Antibody Fv variants against the nitrite reductase small subunit

The target is the nitrite reductase small subunit from Gammaproteobacteria: MFSRSDLLENSGVCVLVEDVQVAVFYLPNETPEVYALGNHDPIGKANVLSRGIVGDINGELVVASPLYKQHFSLVTGRCLEEADVQVPVYQVRLEGETVVVSL

The starting Fv, numbered sequentially along each chain (H: for heavy, L: for light, no prefix for target residues): VH: EVQLVQSGAEVKKPGSSVKVSCKASGYTFTDFDMHWVRQAPGQGLEWIGEITPEDDKTNYNQKFKDRATLTVDKSTSTAYMELSSLRSEDTAVYYCARQGFDEDLNEMQVIWGQGTLVTVSS VL: DIQMTQSPSSVSASVGDRVTITCKASQGIYVSLAWYQQKPGKSPKLLIYATSNLQSGVPSRFSDSGSGTDFTLTISSLQPEDFATYFCQQQSRTPRTFGGGTKVEIK

This is the structural model for those sequences.
């Protein structure tokens, strides 16, 4: 767990949870306000997804990888461009000033 | 000194098969995808497919799906491209290319083999 | 499959000229586009990836722009070593298709 004040609006941060890199995204105008994916981009082969640009494509919340710019759903972890590619999705919630990530 | 060294030129008859090898060195073979691209004489580049050495996952250009087979041998750090039912139109230089993000350089890298000329003639 | 239409197929130019090459995707690829340079008898060389990401060692006279379907590569002041064939490649979806190429020749 870590502090809500560590989050960046409309952006991701990388946290280490039991040796797993987790990209946590904070979208204050959405419900829920937080989303968590694995940090590894399986197409680009690097731990970079927390650095990606968050957006919306046809109503689906996504992050664009900084490498090849494929979009990963913040909800399902699926790649929009390549249907058989997916990243892990983790449960995350806000409890007051605490961000709680469950693997 | 990342290097991809491909097998030598081949002359084949129509209807036969060819298997081109690509020996990798200077990096951890399973950390990066291997792509295969060909170029007919005087023509453009054509993407054949890609393979992930860690799990053998492949993606093929549909044009080649029934004739191309991509494999790896992790013990020798070697990738292979086999193309069957060869036609004269398959005459081309075949390249392997390692594609991936280099975290030490903080940039995308594509390292190419030297190319393998495959000539299909009757 | 996403078709990549590259134009012109060739251009004759002099040293110092500004050269612009265009590449059009049949479907939106956002910015998932790379540019390669290839000299005769050589393997392709990556110049730019994911639009605007210039590789180390590539001169600053090379730049690109675009998003969605329409992309350009620009050489602001052509040098003798720039006479080559240039290819775009989309990397949004498999198959990762190339444009047909643009040969830049000495006028």
């Amino acid at each position: 767990m870590f502090s809500r004040s560590d989050l960046l609006e409309n952006s991701g941060v990388c946290v280490l949870v039991e040796d797993v890199q987790v990209a946590v995204f904070y979208l204050p105008n959405e419900t829920p306000e937080v989303y968590a994916l694995g940090n590894h981009d399986p197409i680009g082969k690097a731990n970079v997804l927390s650095r990606g640009i968050v957006g919306d494509i046809n109503g689906e919340l996504v992050v664009a990888s900084p490498l090849y710019k494929q979009h990963f759903s913040l909800v399902t972890g699926r790649c929009l461009e390549e249907a058989d590619v997916q990243v892990p999705v983790y449960q995350v919630r806000l409890e007051g000033e605490t961000v709680v990530v469950s693997l | 000194e990342v290097q991809l060294v491909q097998s030598g030129a081949e002359v084949k008859k129509p209807g036969s098969s060819v298997k081109v090898s690509c020996k990798a060195s200077g990096y951890t073979f399973t950390d990066f995808d291997m792509h295969w691209v060909r170029q007919a004489p005087g023509q453009g580049l054509e993407w054949i497919g890609e393979i992930t050495p860690e799990d053998d996952k492949t993606n093929y250009n549909q044009k080649f799906k029934d004739r191309a087979t991509l494999t790896v041998d992790k013990s020798t750090s070697t990738a292979y491209m086999e193309l069957s039912s060869l036609r004269s139109e398959d005459t081309a230089v075949y390249y392997c290319a390692r594609q991936g993000f280099d975290e030490d350089l903080n940039e995308m890298q594509v390292i190419w083999g030297q190319g393998t000329l495959v000539t299909v003639s009757s | 499959d996403i078709q990549m239409t590259q134009s012109p197929s060739s251009v004759s130019a002099s040293v110092g000229d500004r050269v612009t090459i265009t590449c059009k995707a049949s479907q939106g690829i956002y910015v998932s586009l790379a540019w390669y340079q290839q000299k005769p008898g050589k393997s392709p060389k990556l110049l730019i990836y994911a639009t605007s990401n210039l590789q180390s060692g590539v001169p600053s006279r090379f730049s690109d722009s675009g998003s969605g379907t329409d992309f350009t590569l620009t050489i602001s002041s052509l040098q003798p070593e720039d006479f080559a064939t240039y290819f775009c490649q989309q990397q949004s979806r498999t198959p990762r298709t190339f444009g047909g190429g643009t040969k830049v020749e000495i006028k």

All structures and binding effects described here are predicted by computation, and none has been measured.

1. What happens when H:E103I and L:R96L replace two charges with hydrophobic side chains? H:E103 has no stable target contact, while L:R96 forms a salt bridge with E82. Result: the variant is expected to be a much weaker binder, so the starting design remains the parent. It cannot be placed reliably on the target, leaving its contacts unknown. Losing the salt bridge may matter, but either substitution could be responsible.

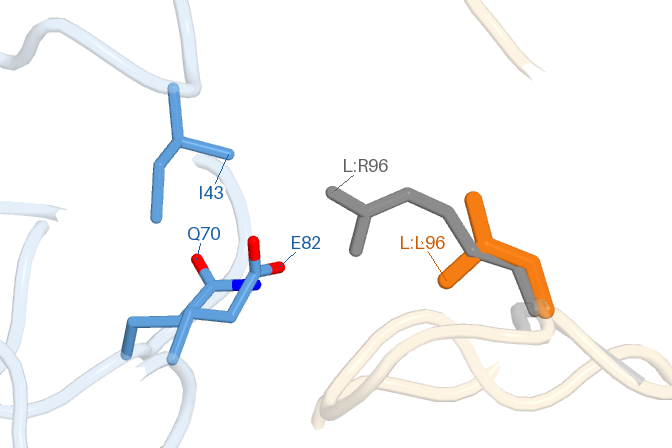
L:R96L near I43, Q70 and E82, with the variant overlaid on the parent's pose (old side chain gray, new orange, target residues blue). Dashes in these pictures mark polar contacts in a single prediction; the description keeps to bonds found in a majority of the models.

2. What do H:Q99E and H:M108I do in CDR-H3? H:Q99 lies against Y68 and hydrogen-bonds to it, and H:M108 rests on L67 and Y68. Result: the pair is expected to help and is carried forward. Both new residues keep those contacts. Elsewhere, the L:T94 backbone gains a hydrogen bond to E82, and L:R96 trades its salt bridge for contact with Y68. The target loop may sit more comfortably, though neither substitution can be credited alone.

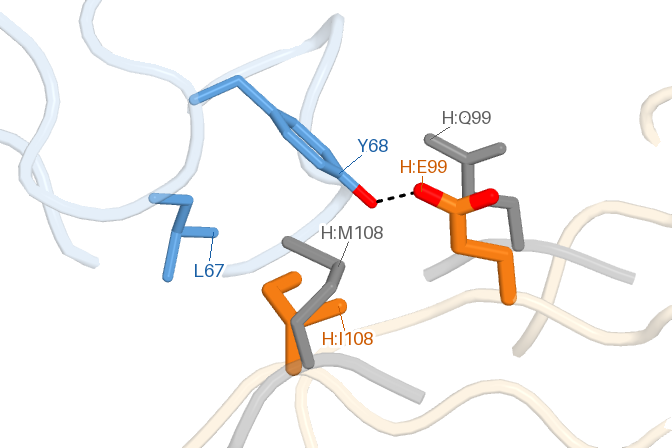
H:Q99E and H:M108I beside L67 and Y68.

3. How does L:S52D fare in CDR-L2, where the serine makes no lasting contact with the target? Result: this variant is expected to be a stronger binder and becomes the parent. The aspartate finds no partner either, so the contacts do not explain the gain.

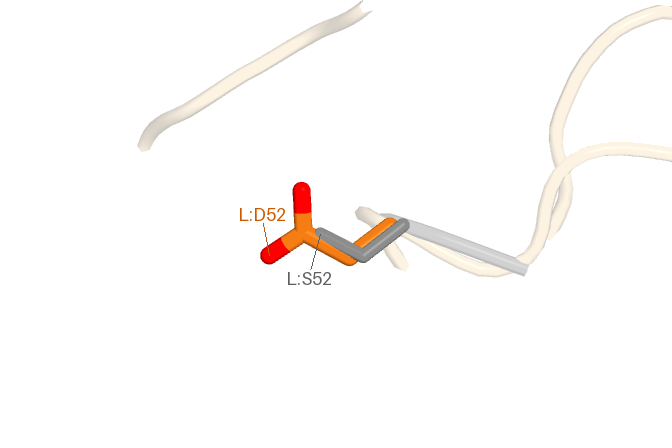
L:S52D, with no target residue close enough to draw.

4. What if H:T52D and H:N106D put acids opposite two basic residues? H:T52 hydrogen-bonds to K45 in a loop, and H:N106 to R51 in a helix. Result: together they are expected to help, and both join the parent. Each hydrogen bond becomes a salt bridge. Charge pairing is the likely reason, although the share of each position is unknown.

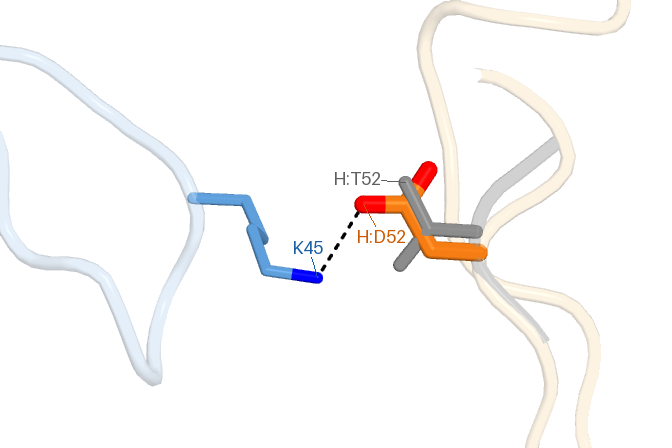
H:T52D next to K45.

5. What follows from lengthening a CDR-H3 acid by one methylene with H:D104E? H:D104 has no regular partner on the target. Result: predicted binding is essentially unchanged, and the parent is kept. The glutamate is also unengaged, so it probably presents the same charge to solvent.

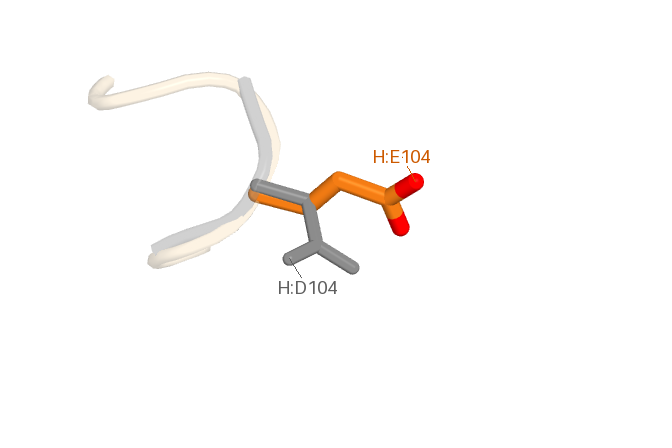
H:D104E, with no target residue within drawing range.

6. How does the interface respond to L:S32Q? This CDR-L1 serine hydrogen-bonds to the backbone of Y68. Result: the substitution is expected to hurt badly and is dropped. Glutamine touches K69 and E81, hydrogen-bonding to the K69 backbone and to E81. However, the bond to Y68 disappears, L:S92 loses its backbone bond to Q70, and L:A50 shifts from K69 to Y68. The longer side chain seems to disturb a close fit, at a cost its new contacts cannot repay.

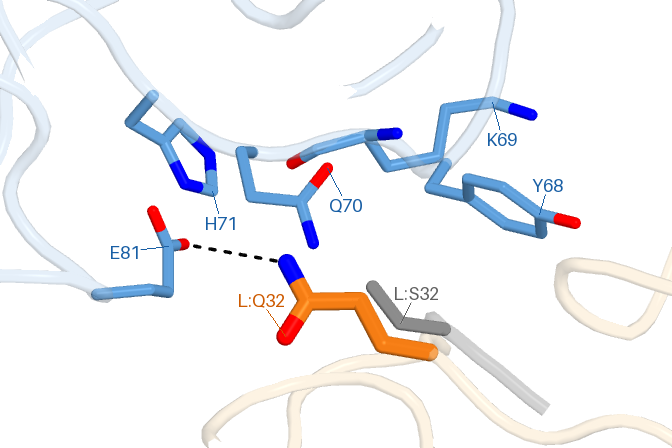
L:S32Q among Y68, K69, Q70, H71 and E81.

7. What comes of removing a side chain with L:Y30G? The tyrosine lies against the strand residues K69 and H71. Result: a much weaker binder is expected, and the parent stands. Glycine holds neither contact, suggesting that the ring supplies valuable packing across this strand.

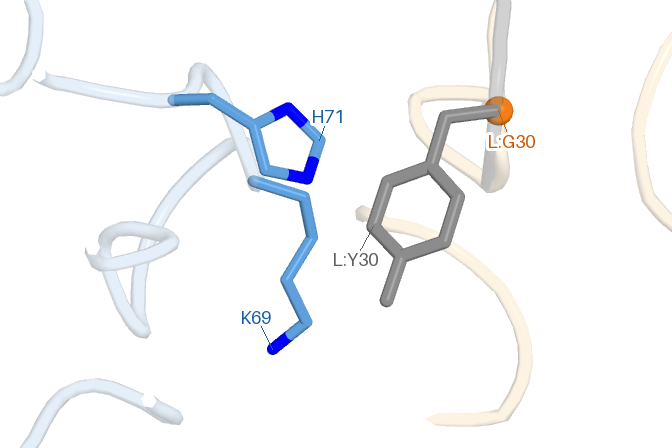
L:Y30G opposite K69 and H71.

8. What does L:R96L do by itself? In the current parent, the arginine only grazes Y68. Result: it is expected to hurt, so arginine stays. Leucine has no stable target contact, and L:A50 loses touch with K69. The arginine may support the interface indirectly. Because the parent has changed since step 1, this does not reveal the effect of H:E103I.

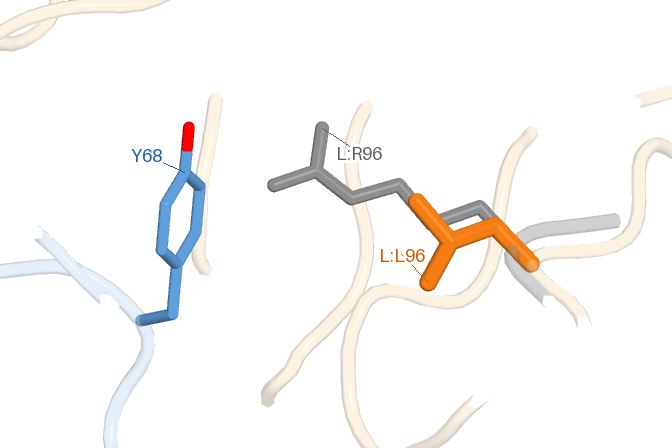
L:R96L near Y68.

9. What about H:E99M with L:T51A? H:E99 rests against Y68 and hydrogen-bonds to it, whereas L:T51 has no persistent contact. Result: the variant is expected to be a weaker binder and is set aside. Methionine only brushes Y68, alanine remains unengaged, and L:T94 loses a hydrogen bond to E82. Depriving Y68 of a polar partner is a plausible cause, but L:T51A may contribute.

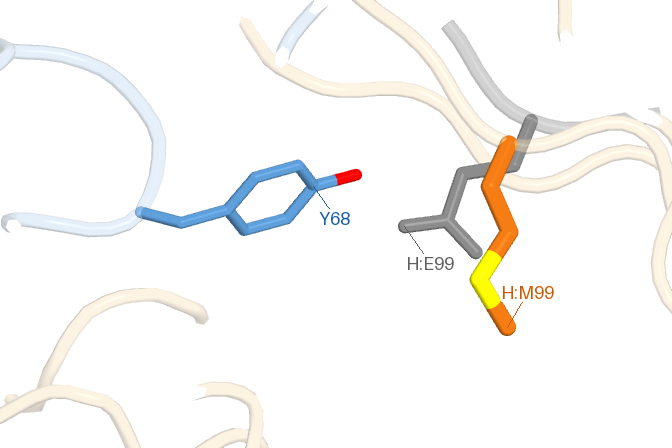
H:E99M beside Y68.

10. What happens when H:D52Y exchanges an acid for an aromatic ring in CDR-H2? The aspartate forms a salt bridge with K45. Result: tyrosine is expected to help and enters the parent. It lies against K45, while H:F101 loses contact with V48. Since H:D33 already pairs with the lysine's charge, covering its hydrocarbon stem may be worth more than a second acid.

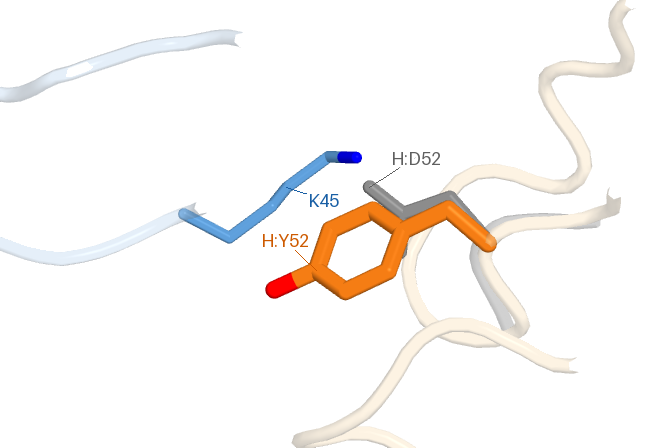
H:D52Y next to K45.

11. How do L:T94S and L:R96Q affect CDR-L3? L:T94 hydrogen-bonds to E82 through both backbone and side chain, and L:R96 lightly touches Y68. Result: the pair is expected to hurt severely, and neither is kept. Serine retains only the backbone bond, and glutamine has no lasting contact. A looser hold on E82 and the loss of positive charge near it may both count.

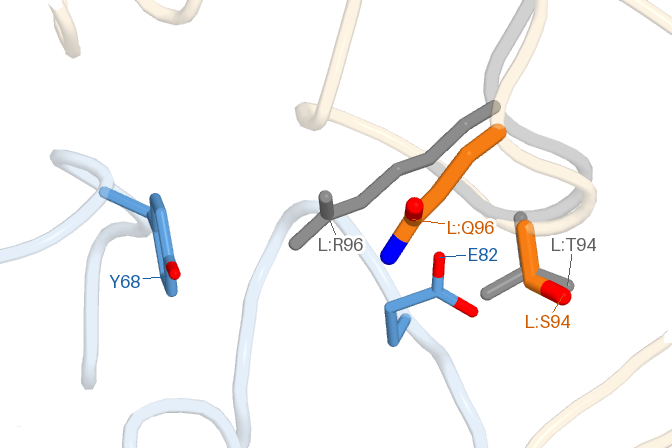
L:T94S and L:R96Q with Y68 and E82.

12. Where does combining L:Y30H with L:S92I lead? L:Y30 covers K69 and H71, while the L:S92 backbone hydrogen-bonds to Q70. Result: this is expected to be a weaker binder, leaving the parent in place. Histidine keeps H71 but exchanges K69 for packing and a hydrogen bond with E81. Isoleucine preserves the backbone bond and adds packing against Q70 and E81. The lost K69 contact may outweigh these additions, though the two effects are not separated.

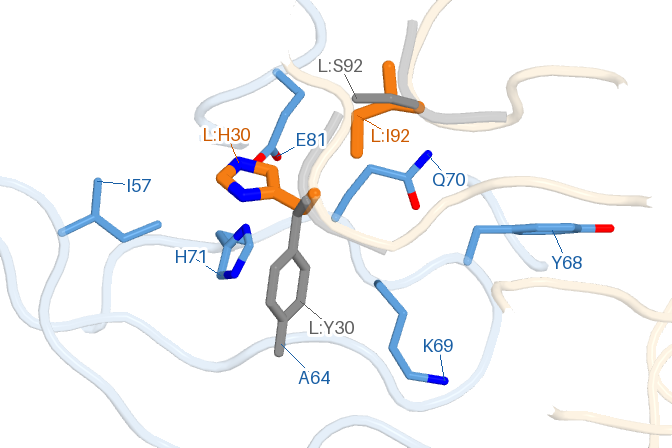
L:Y30H and L:S92I near K69, Q70, H71 and E81.

13. What do two glutamines, H:D33Q and L:Y30Q, bring? H:D33 in CDR-H1 sits against K45 in a salt bridge, and L:Y30 spans K69 and H71. Result: the variant is expected to be a far weaker binder and is discarded. H:Q33 scarcely reaches K45, and L:Q30 offers only a hydrogen bond to H71. H:F101 gains contact with V48 and L:R96 with Y68, but L:T94 loses a bond to E82. Weakening two separate anchors at once probably explains the large drop.

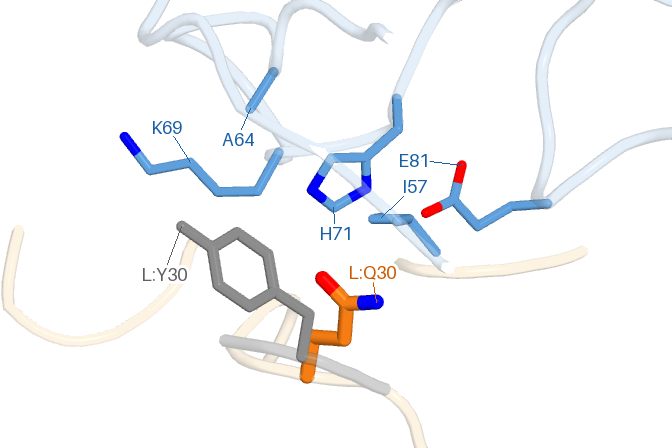
L:Y30Q with K69, H71 and E81.

14. What is the effect of L:R93Y, where the arginine rests against E81? Result: it is expected to hurt greatly, and the parent is retained. Tyrosine still touches E81, but L:Y30 moves from K69 to I57 and E81, L:S92 loses its bond to Q70, and H:F101 picks up V48. The ring may displace neighboring light-chain contacts, and a positive charge probably suits this acidic loop better.

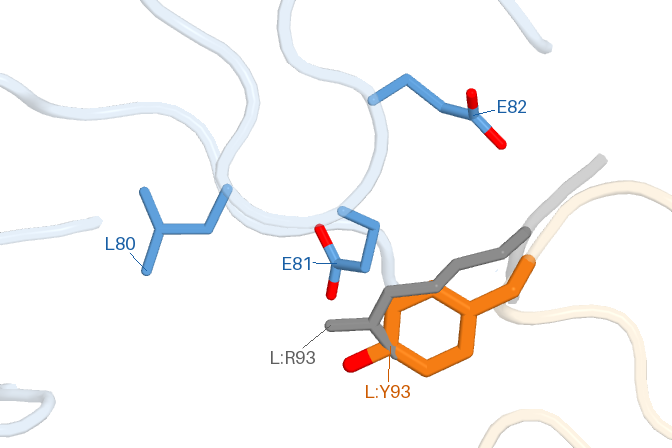
L:R93Y alongside L80, E81 and E82.

15. How do L:Y30R and L:V31T fare together? Both original residues contact K69, and the tyrosine also meets H71. Result: a weaker binder is expected, so neither carries forward. Arginine turns to I57 and a salt bridge with E81, threonine only skims K69, and H:F101 gains V48. The new charge pair apparently cannot replace the packing along the strand.

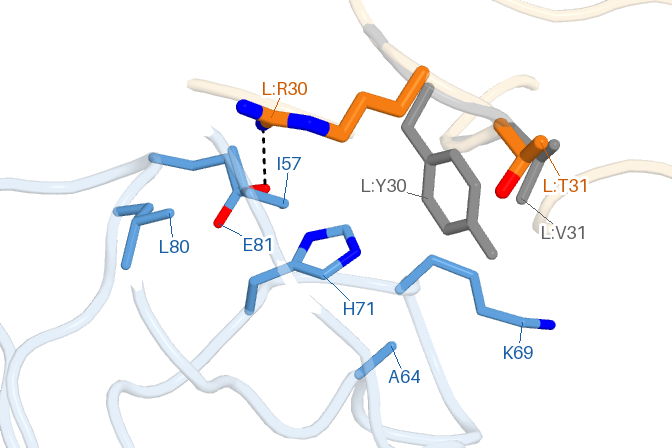
L:Y30R and L:V31T near I57, K69, H71 and E81.

16. What if H:F101L swaps an aromatic side chain for an aliphatic one? The phenylalanine nestles against A46 and L67. Result: binding is expected to stay about the same, and the parent keeps phenylalanine. Leucine makes both contacts, suggesting that hydrophobic bulk is enough here.

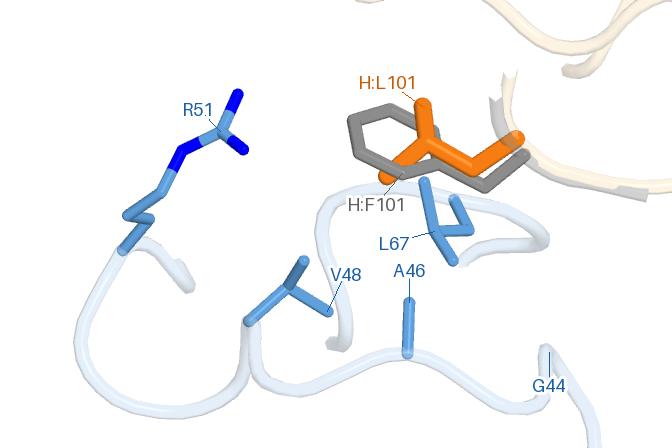
H:F101L among A46, V48 and L67.

17. What does L:A50V do in CDR-L2, where alanine touches K69? Result: valine is expected to hurt and is not adopted. It reaches Y68 as well as K69, so the contacts alone do not explain the loss. A branched side chain may crowd this spot.

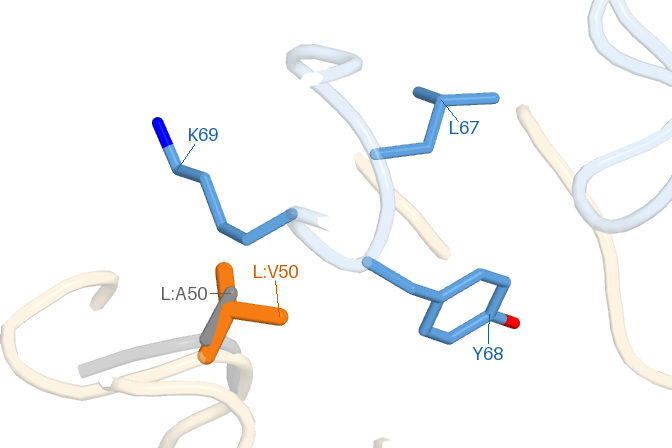
L:A50V beside L67, Y68 and K69.

The best design of the series comes from step 10 and is expected to be a much stronger binder than the start. It carries H:T52Y, H:Q99E, H:N106D, H:M108I and L:S52D: VH: EVQLVQSGAEVKKPGSSVKVSCKASGYTFTDFDMHWVRQAPGQGLEWIGEIYPEDDKTNYNQKFKDRATLTVDKSTSTAYMELSSLRSEDTAVYYCAREGFDEDLDEIQVIWGQGTLVTVSS VL: DIQMTQSPSSVSASVGDRVTITCKASQGIYVSLAWYQQKPGKSPKLLIYATDNLQSGVPSRFSDSGSGTDFTLTISSLQPEDFATYFCQQQSRTPRTFGGGTKVEIK

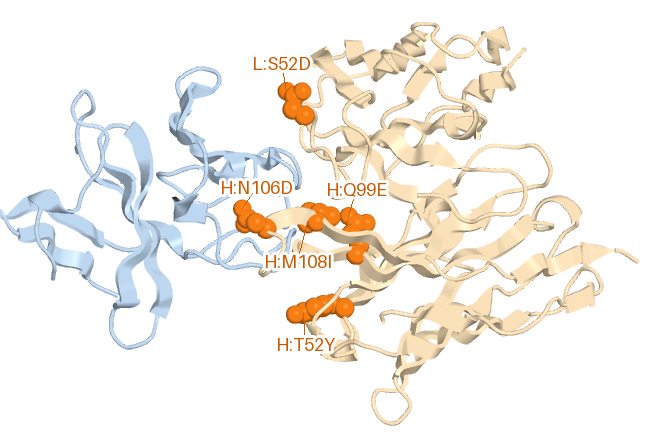
The final complex, with the target pale blue, the binder pale orange and the side chains that differ from the start as orange spheres.

What, then, does this target want from a binder? On the heavy chain, the predictions favor acids facing its basic residues, H:D33 at K45 and H:D106 at R51, with the ring of H:Y52 alongside K45. The loop residues A46, L67 and Y68 suit hydrophobic partners, phenylalanine or leucine at H:101 and isoleucine at H:108, while H:E99 gives Y68 a hydrogen bond. The evidence for H:33, H:99, H:106 and H:108 comes only from paired substitutions.

On the light chain, the predictions favor L:Y30 across K69 and H71, with L:V31 beside it and small side chains at L:32 and L:50. The backbones of L:Q91 and L:S92 hold Q70, while L:R93 and L:T94 meet the acidic E81 and E82. L:D52 and L:R96 are also preferred despite little direct contact.

The changes to avoid are those that uncover K69, enlarge the small residues near Y68 or remove the CDR-L3 arginines. Several variants gain contacts while giving up existing ones and are still expected to be weaker binders, so each new contact should be weighed against what it displaces.